# A minibinder for a Uma2 family endonuclease, one mutation at a time

The target is a Uma2 family endonuclease from a Solirubrobacterales bacterium.

Target sequence: MSTTAIDLLAPVHRITIEQYDQMVDAGVFVEWPRVELIDGLLVEMSPMGEPHSLAIVWLTRSIIRQLDEFQMLGPQIPVRMAEFRSAPEPDIFVTTPDDFRSGRPKPLLTIEVSDASLGYDRITKARLYARRELPDYWIVNLRERVVEIHRAPVDGAYTEHTVHTAGATLRPLLLPDVTLELDDLLAFVDG

Starting binder sequence: MTKEERERFLKILENNLDFMEAHPEFFSDEILDMVEDDRELLDAYKNRGDKEAADELIDKYYGEQ

This is the structural model for those sequences.
């Protein structure tokens, strides 16, 4: 039987946040790889290597020590975006306690640590975070030993991009009391 | 889409089809029919080298906008 133009345009299903929640509650993902929901598709999360884990440890400790009680760090927990059928799990984000309790946080700072997933972090995650209008998105690029900072989201795309290399002092856009020395991060990851 | 991005998408799609076929209780019969159609196209690409089937899958997911 020949395929018609109508058959070629058949719709696809994108998993809703509600369907995803039902699956989580039913324990379905216990037997599957660790996944996050992105644009209605289940995306397998890369295993954490030691450099990735060490970067998260350093960033978590360094950022928390500089936050006041009105700012909280969320490590590897979902940022729910029902309107985009997505629940990404950034390696680190910072927001307020009230925003955390809302169940739909809009982070002031979002950080992905990247070793093997650079294209995913630069393209897929960046587009999603820009559509959510997250103001300050960092990719800690362990391979190139730089931090790529994306800001000024407009129409679902970040319009400001900077690359920070050895010797840089990193400052979140909306957390004025936080500074991070890239050399210290990289020294800790190196051992 | 680069070649690497296309292959990454097709792998993500394969994993999603595997999941939906294993857990039909979460999906309507209409959705499972769509899954079956997508599986046929994916198999045509993977098992028989049908590159037009892969192009069709990508167009379905990205051309639906």
């Amino acid at each position: 039987m020949s395929t018609t133009a109508i058959d070629l345009l058949a719709p696809v299903h994108r998993i809703t946040i509600e369907q995803y929640d039902q699956m989580v509650d039913a324990g379905v993902f216990v037997e599957w790889p660790r996944v996050e929901l992105i644009d209605g598709l289940l995306v397998e999360m890369s295993p954490m290597g030691e450099p990735h884990s060490l970067a998260i440890v350093w960033l978590t400790r360094s950022i928390i020590r500089q936050l006041d009680e009105f700012q909280m760090l969320g490590p590897q927990i979902p940022v729910r975006m029902a309107e985009f059928r997505s629940a990404p799990e950034p390696d680190i984000f910072v927001t307020t306690p009230d925003d955390f309790r809302s169940g739909r946080p809009k982070p002031l700072l979002t950080i992905e640590v990247s070793d093997a997933s650079l294209g995913y972090d630069r393209i897929t995650k960046a587009r999603l975070y820009a559509r959510r209008e997250l103001p300050d998105y960092w990719i800690v690029n362990l391979r190139e030993r730089v931090v790529e900072i994306h800001r000024a989201p407009v129409d679902g795309a970040y319009t400001e991009h900077t690359v920070h290399t050895a010797g840089a002092t990193l400052r979140p856009l909306l957390l004025p009391d936080v500074t991070l020395e890239l050399d210290d991060l990289l020294a800790f990851v190196d051992g | 889409m680069t070649k690497e991005e296309r292959e990454r998408f097709l792998k993500i799609l394969e994993n999603n089809l595997d999941f939906m076929e294993a857990h039909p209780e979460f999906f309507s019969d209409e959705i499972l029919d769509m899954v079956e159609d997508d599986r046929e196209l994916l198999d045509a690409y993977k098992n028989r080298g049908d590159k037009e089937a892969a192009d069709e899958l990508i167009d379905k997911y990205y051309g639906e906008q």

All structures and binding effects described here are computed predictions, which only experiments could confirm.

## D to V at position 38

The first variant changes D to V at position 38, in the binder's second helix, and ranks about the same as the starting design. D38 only grazes target V12, whereas the nonpolar valine rests against both P11 and V12.

The binder also shifts: its M1, F9 and L10 gain contacts near the target's N-terminus, while its K60 and Y61 leave target V12 and Y61 loses a backbone hydrogen bond to target R14. These changes may offset one another. The starting design remains the baseline.

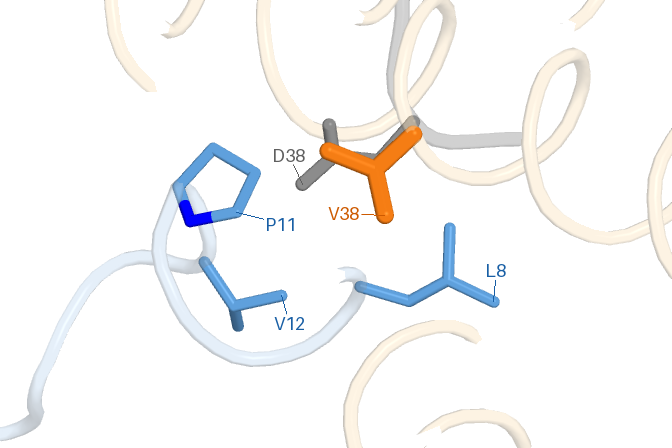
D to V at position 38, with the old side chain in gray, the new one in orange, and target L8, P11 and V12 in blue. Dashes in these pictures mark polar contacts in a single prediction; the text counts only contacts that most of the models share.

## F to I at position 19

Changing F to I at position 19, in the first helix, brings a large predicted gain. F19 contacts a hydrophobic patch formed by target M23, V28, F29, W32 and L42. The smaller isoleucine keeps only W32 and L42. Nearby, binder A22 now meets target W32, while binder N16 loses its packing against target L42 and binder F27 leaves target H13.

A side chain can therefore reach less of the target and still be favored. The contacts alone do not explain this, but a compact, branched group may let the helix settle more comfortably than a rigid ring does. This variant becomes the baseline.

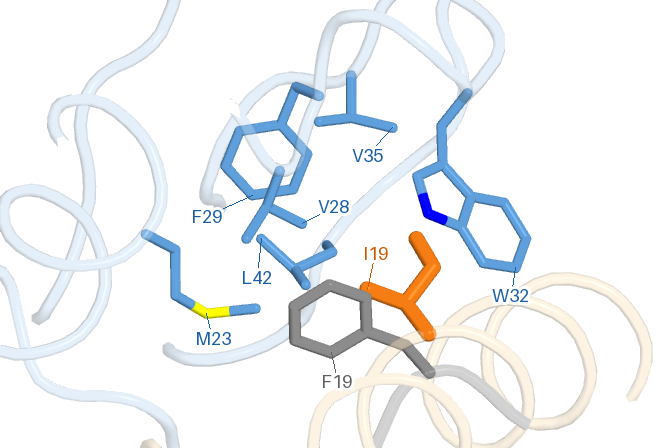
F to I at position 19, beside target M23, V28, F29, W32, V35 and L42.

## N to L at position 15

The modelled interaction gets stronger with N to L at position 15, one helical turn from I19. N15 forms a hydrogen bond with target E44; leucine gives that up and lies against target W32. Binder I19 adds a contact with target F29 and binder N16 regains its packing with target L42, although binder M20 loses target I15.

A plausible reading is that covering the tryptophan ring is worth more than a hydrogen bond for which water can compete. The mutation joins I19 in the baseline.

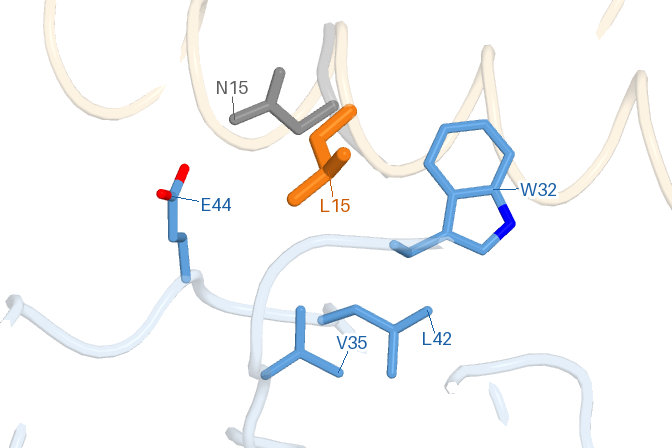
N to L at position 15, with target W32, V35, L42 and E44.

## F to I at position 26

The variant with F to I at position 26, in the loop after the first helix, ranks worse. F26 spans target Q22, M23, A26 and V28, but isoleucine reaches only Q22 and M23. Binder A22 and H23 also lose their packing against target W32, and binder I19 loses target F29.

The substitution favored at position 19 thus does not transfer. Here the broad ring seems to be needed to cover the surface and hold its neighbors in place, and F26 stays.

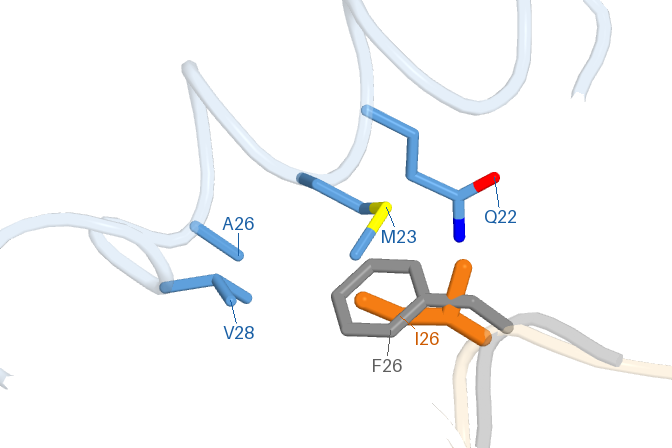
F to I at position 26, facing target Q22, M23, A26 and V28.

## E to K at position 56

Reversing a charge in the third helix, E to K at position 56, leaves the ranking essentially unchanged. Neither side chain makes a lasting contact with the target, which probably explains the indifference. The baseline keeps E56.

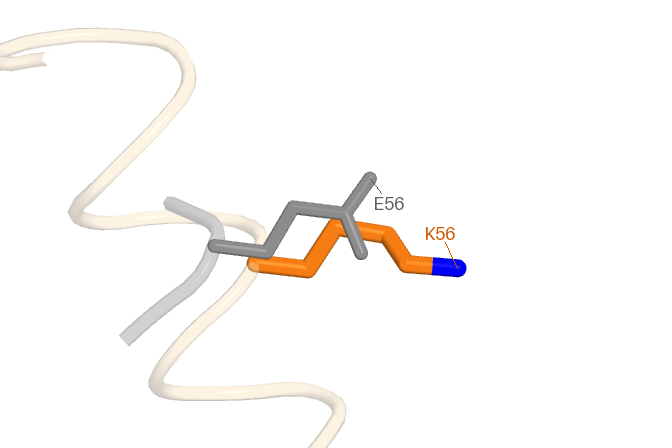
E to K at position 56, with no target residue near enough to be drawn.

## R to E at position 8

R to E at position 8, in the first helix, is predicted to diminish binding. R8 has no consistent partner in the baseline, while the glutamate meets target A5 as the binder shifts. Binder M1 and F9 pick up target L8, and F9 also reaches target L9. In exchange, binder F9, I12 and M34 lose target L41, V43 and V12, respectively.

The cost may come from sliding off the target strand that carries L41 and V43. Even a residue without steady contacts can apparently influence where the binder sits. R8 is retained.

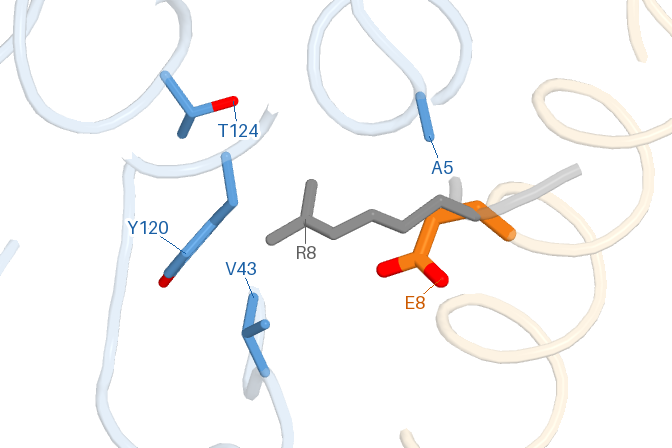
R to E at position 8, with target A5, V43, Y120 and T124.

## F to R at position 26

The calculation disfavors F to R at position 26. Of the target residues that phenylalanine covers, arginine keeps only V28. Binder H23 loses both its hydrogen bond and its packing with target W32, and binder F27 separates from target Q19.

Arginine is long, but its flexible chain and charged tip are probably poor substitutes for a nonpolar ring. As with isoleucine, the losses spread to neighboring residues. The baseline keeps F26.

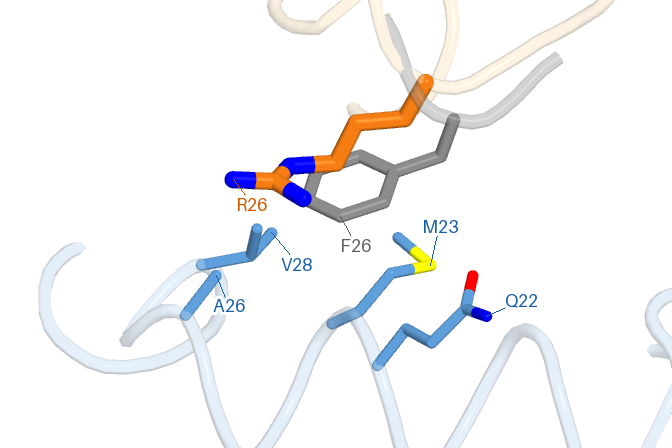
F to R at position 26, next to target Q22, M23, A26 and V28.

## A to M at position 22

With A to M at position 22, at the end of the first helix, the variant ranks level with the baseline. Alanine already touches target W32, and methionine finds no further partner. The extra hydrophobic length appears to be tolerated without being useful, so A22 stays.

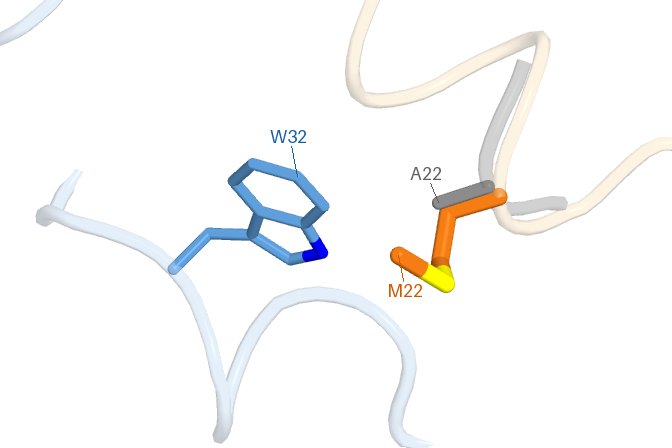
A to M at position 22, alongside target W32.

## D to E at position 18

D to E at position 18 produces neither a clear predicted gain nor a loss. Both acidic side chains lean on target W32 from the first helix. One more methylene group preserves the charge and the contact, consistent with the neutral result. The mutation is not carried forward.

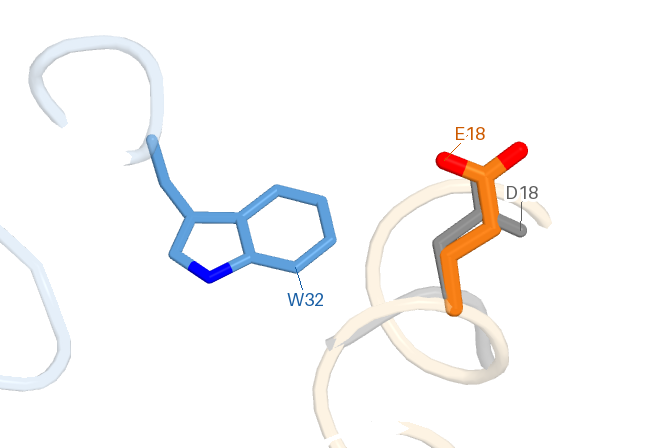
D to E at position 18, near target W32.

## L to M at position 15

The modelled interaction holds about steady after L to M at position 15. Leucine contacts target W32, whereas methionine lies against target V35, V43 and E44. Binder A22 also loses its contact with W32.

The flexible methionine seems to trade one packing arrangement for another of similar value, suggesting that this position accepts more than one hydrophobic shape. L15 remains in the baseline.

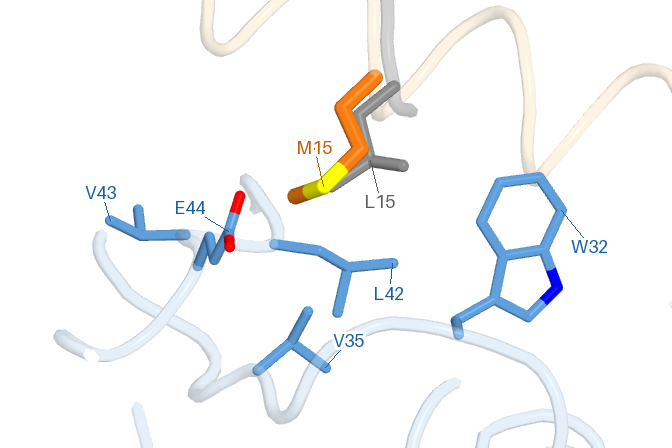
L to M at position 15, among target W32, V35, L42, V43 and E44.

## I to Y at position 19

I to Y at position 19 gives a predicted loss. Tyrosine keeps target F29 and L42 and adds V28 and V35, but no longer touches W32. Binder L15 and D18 lose that tryptophan too, with L15 moving to target E44, and binder F9 leaves target L41.

Both aromatic residues tried here rank below isoleucine. This supports the inference that a bulky ring interferes with the fit of the surrounding helix. I19 is kept.

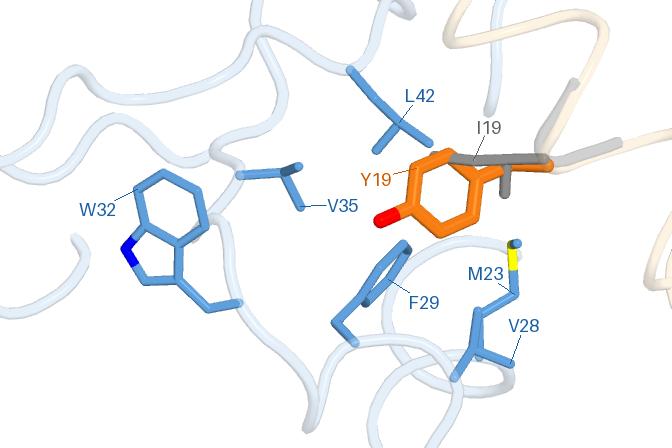
I to Y at position 19, with target M23, V28, F29, W32, V35 and L42.

## I to E at position 19

The variant carrying I to E at position 19 ranks far worse. The binder adopts a different pose, in which position 19 has left target F29, W32 and L42. The glutamate instead contacts target M72 and F100 and forms a salt bridge with R101.

Burying a carboxylate among nonpolar side chains is costly, which likely makes the original placement unfavorable. An attractive salt bridge says little by itself when the whole binder has moved. The baseline is unchanged.

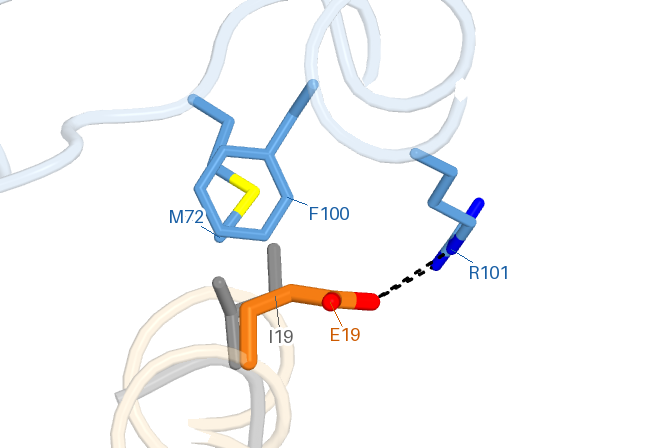
I to E at position 19, with the old binder laid onto the new pose near target M72, F100 and R101.

## L to K at position 15

After L to K at position 15, the modelled interaction gets weaker. Lysine still touches target W32, as leucine does, but binder A22 and H23 lose their packing against that ring.

Leucine and methionine rank alike here, while asparagine and lysine rank below leucine. The pattern suggests that nonpolar character matters more than simply reaching W32. L15 stays.

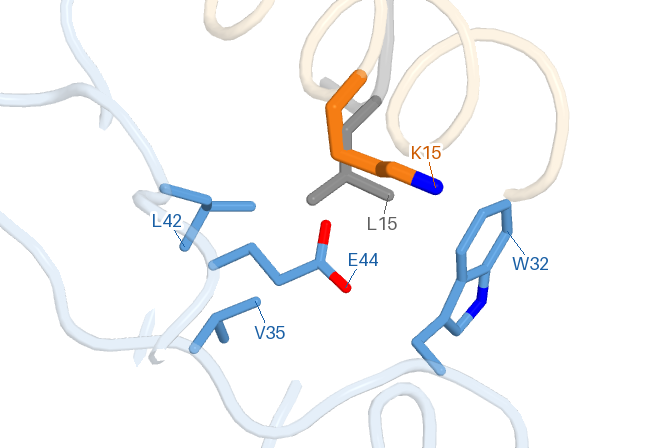
L to K at position 15, beside target W32, V35, L42 and E44.

## K to F at position 60

K to F at position 60, in the third helix, is disfavored by the calculation. Lysine rests against target V12, presumably through its hydrocarbon stem. Phenylalanine contacts target P11 instead, and binder F9 loses target L41.

The ring may fit this loop less easily than a flexible chain, so added hydrophobicity is no guarantee of a gain. The baseline retains K60.

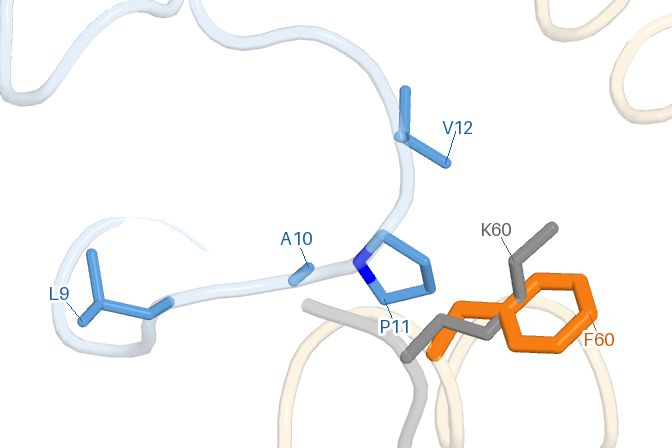
K to F at position 60, with target L9, A10, P11 and V12.

## N to Q at position 16

Lengthening an amide in the first helix, N to Q at position 16, is predicted to diminish binding. Both side chains touch target L41 and hydrogen-bond to the backbone of target L42, but glutamine swaps packing against L42 for target I15. Binder L15 gains target P33, while binder F9 and M34 lose target L41 and H13, respectively.

Keeping the same hydrogen bond with a longer side chain may force unhelpful adjustments around it. N16 is retained.

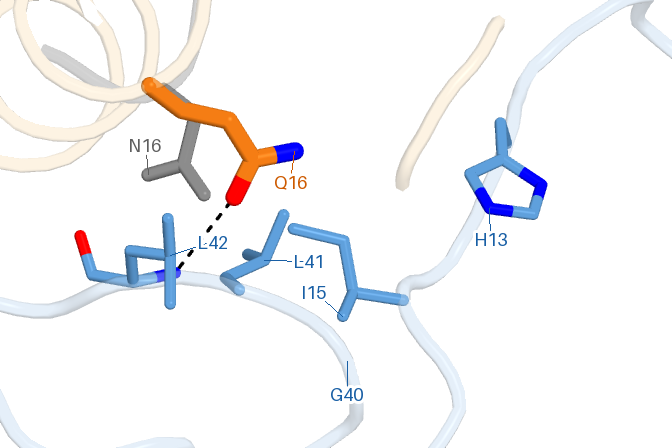
N to Q at position 16, with target H13, I15, G40, L41 and L42.

## The final design and what the target wants

The best design overall combines F to I at position 19 with N to L at position 15. It ranks far better than the start, and its interface is predicted with confidence.

Final binder sequence: MTKEERERFLKILELNLDIMEAHPEFFSDEILDMVEDDRELLDAYKNRGDKEAADELIDKYYGEQ

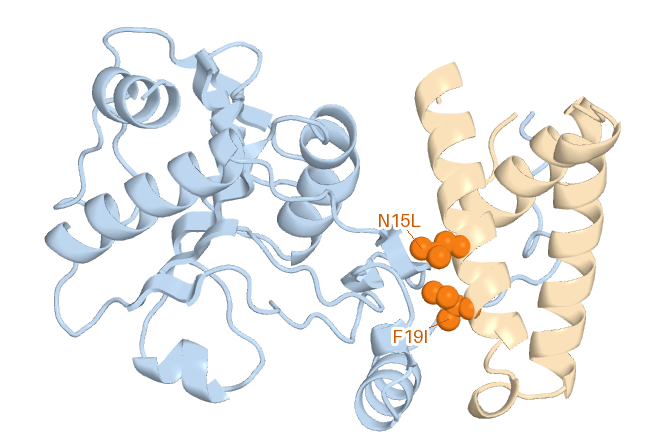
The final complex, with the target in pale blue, the binder in pale orange, and the changed side chains L15 and I19 as orange spheres.

The predictions favor a first helix fitted against target F29, W32 and the strand from L41 to V43. Binder position 19 does best with compact, aliphatic isoleucine, and position 15 with a nonpolar residue such as leucine or methionine. At position 16, the shorter amide is preferred for bonding to the backbone of target L42. In the binder's loop, aromatic F26 is favored for covering target Q22, M23, A26 and V28, while H23 hydrogen-bonds to target W32.

Binder I31, M34, K60 and Y61 extend the interface along the target loop from P11 to R14, though of these only K60 is probed directly. The mutations tried at binder positions 18, 22, 38 and 56 make little difference.

The calculations argue against aromatic bulk or negative charge at position 19, polar or charged residues at 15, loss of the ring at 26, a longer amide at 16, glutamate at 8 and phenylalanine at 60. Above all, they favor side chains that fit their own site while letting their neighbors stay against target W32 and the strand around L42.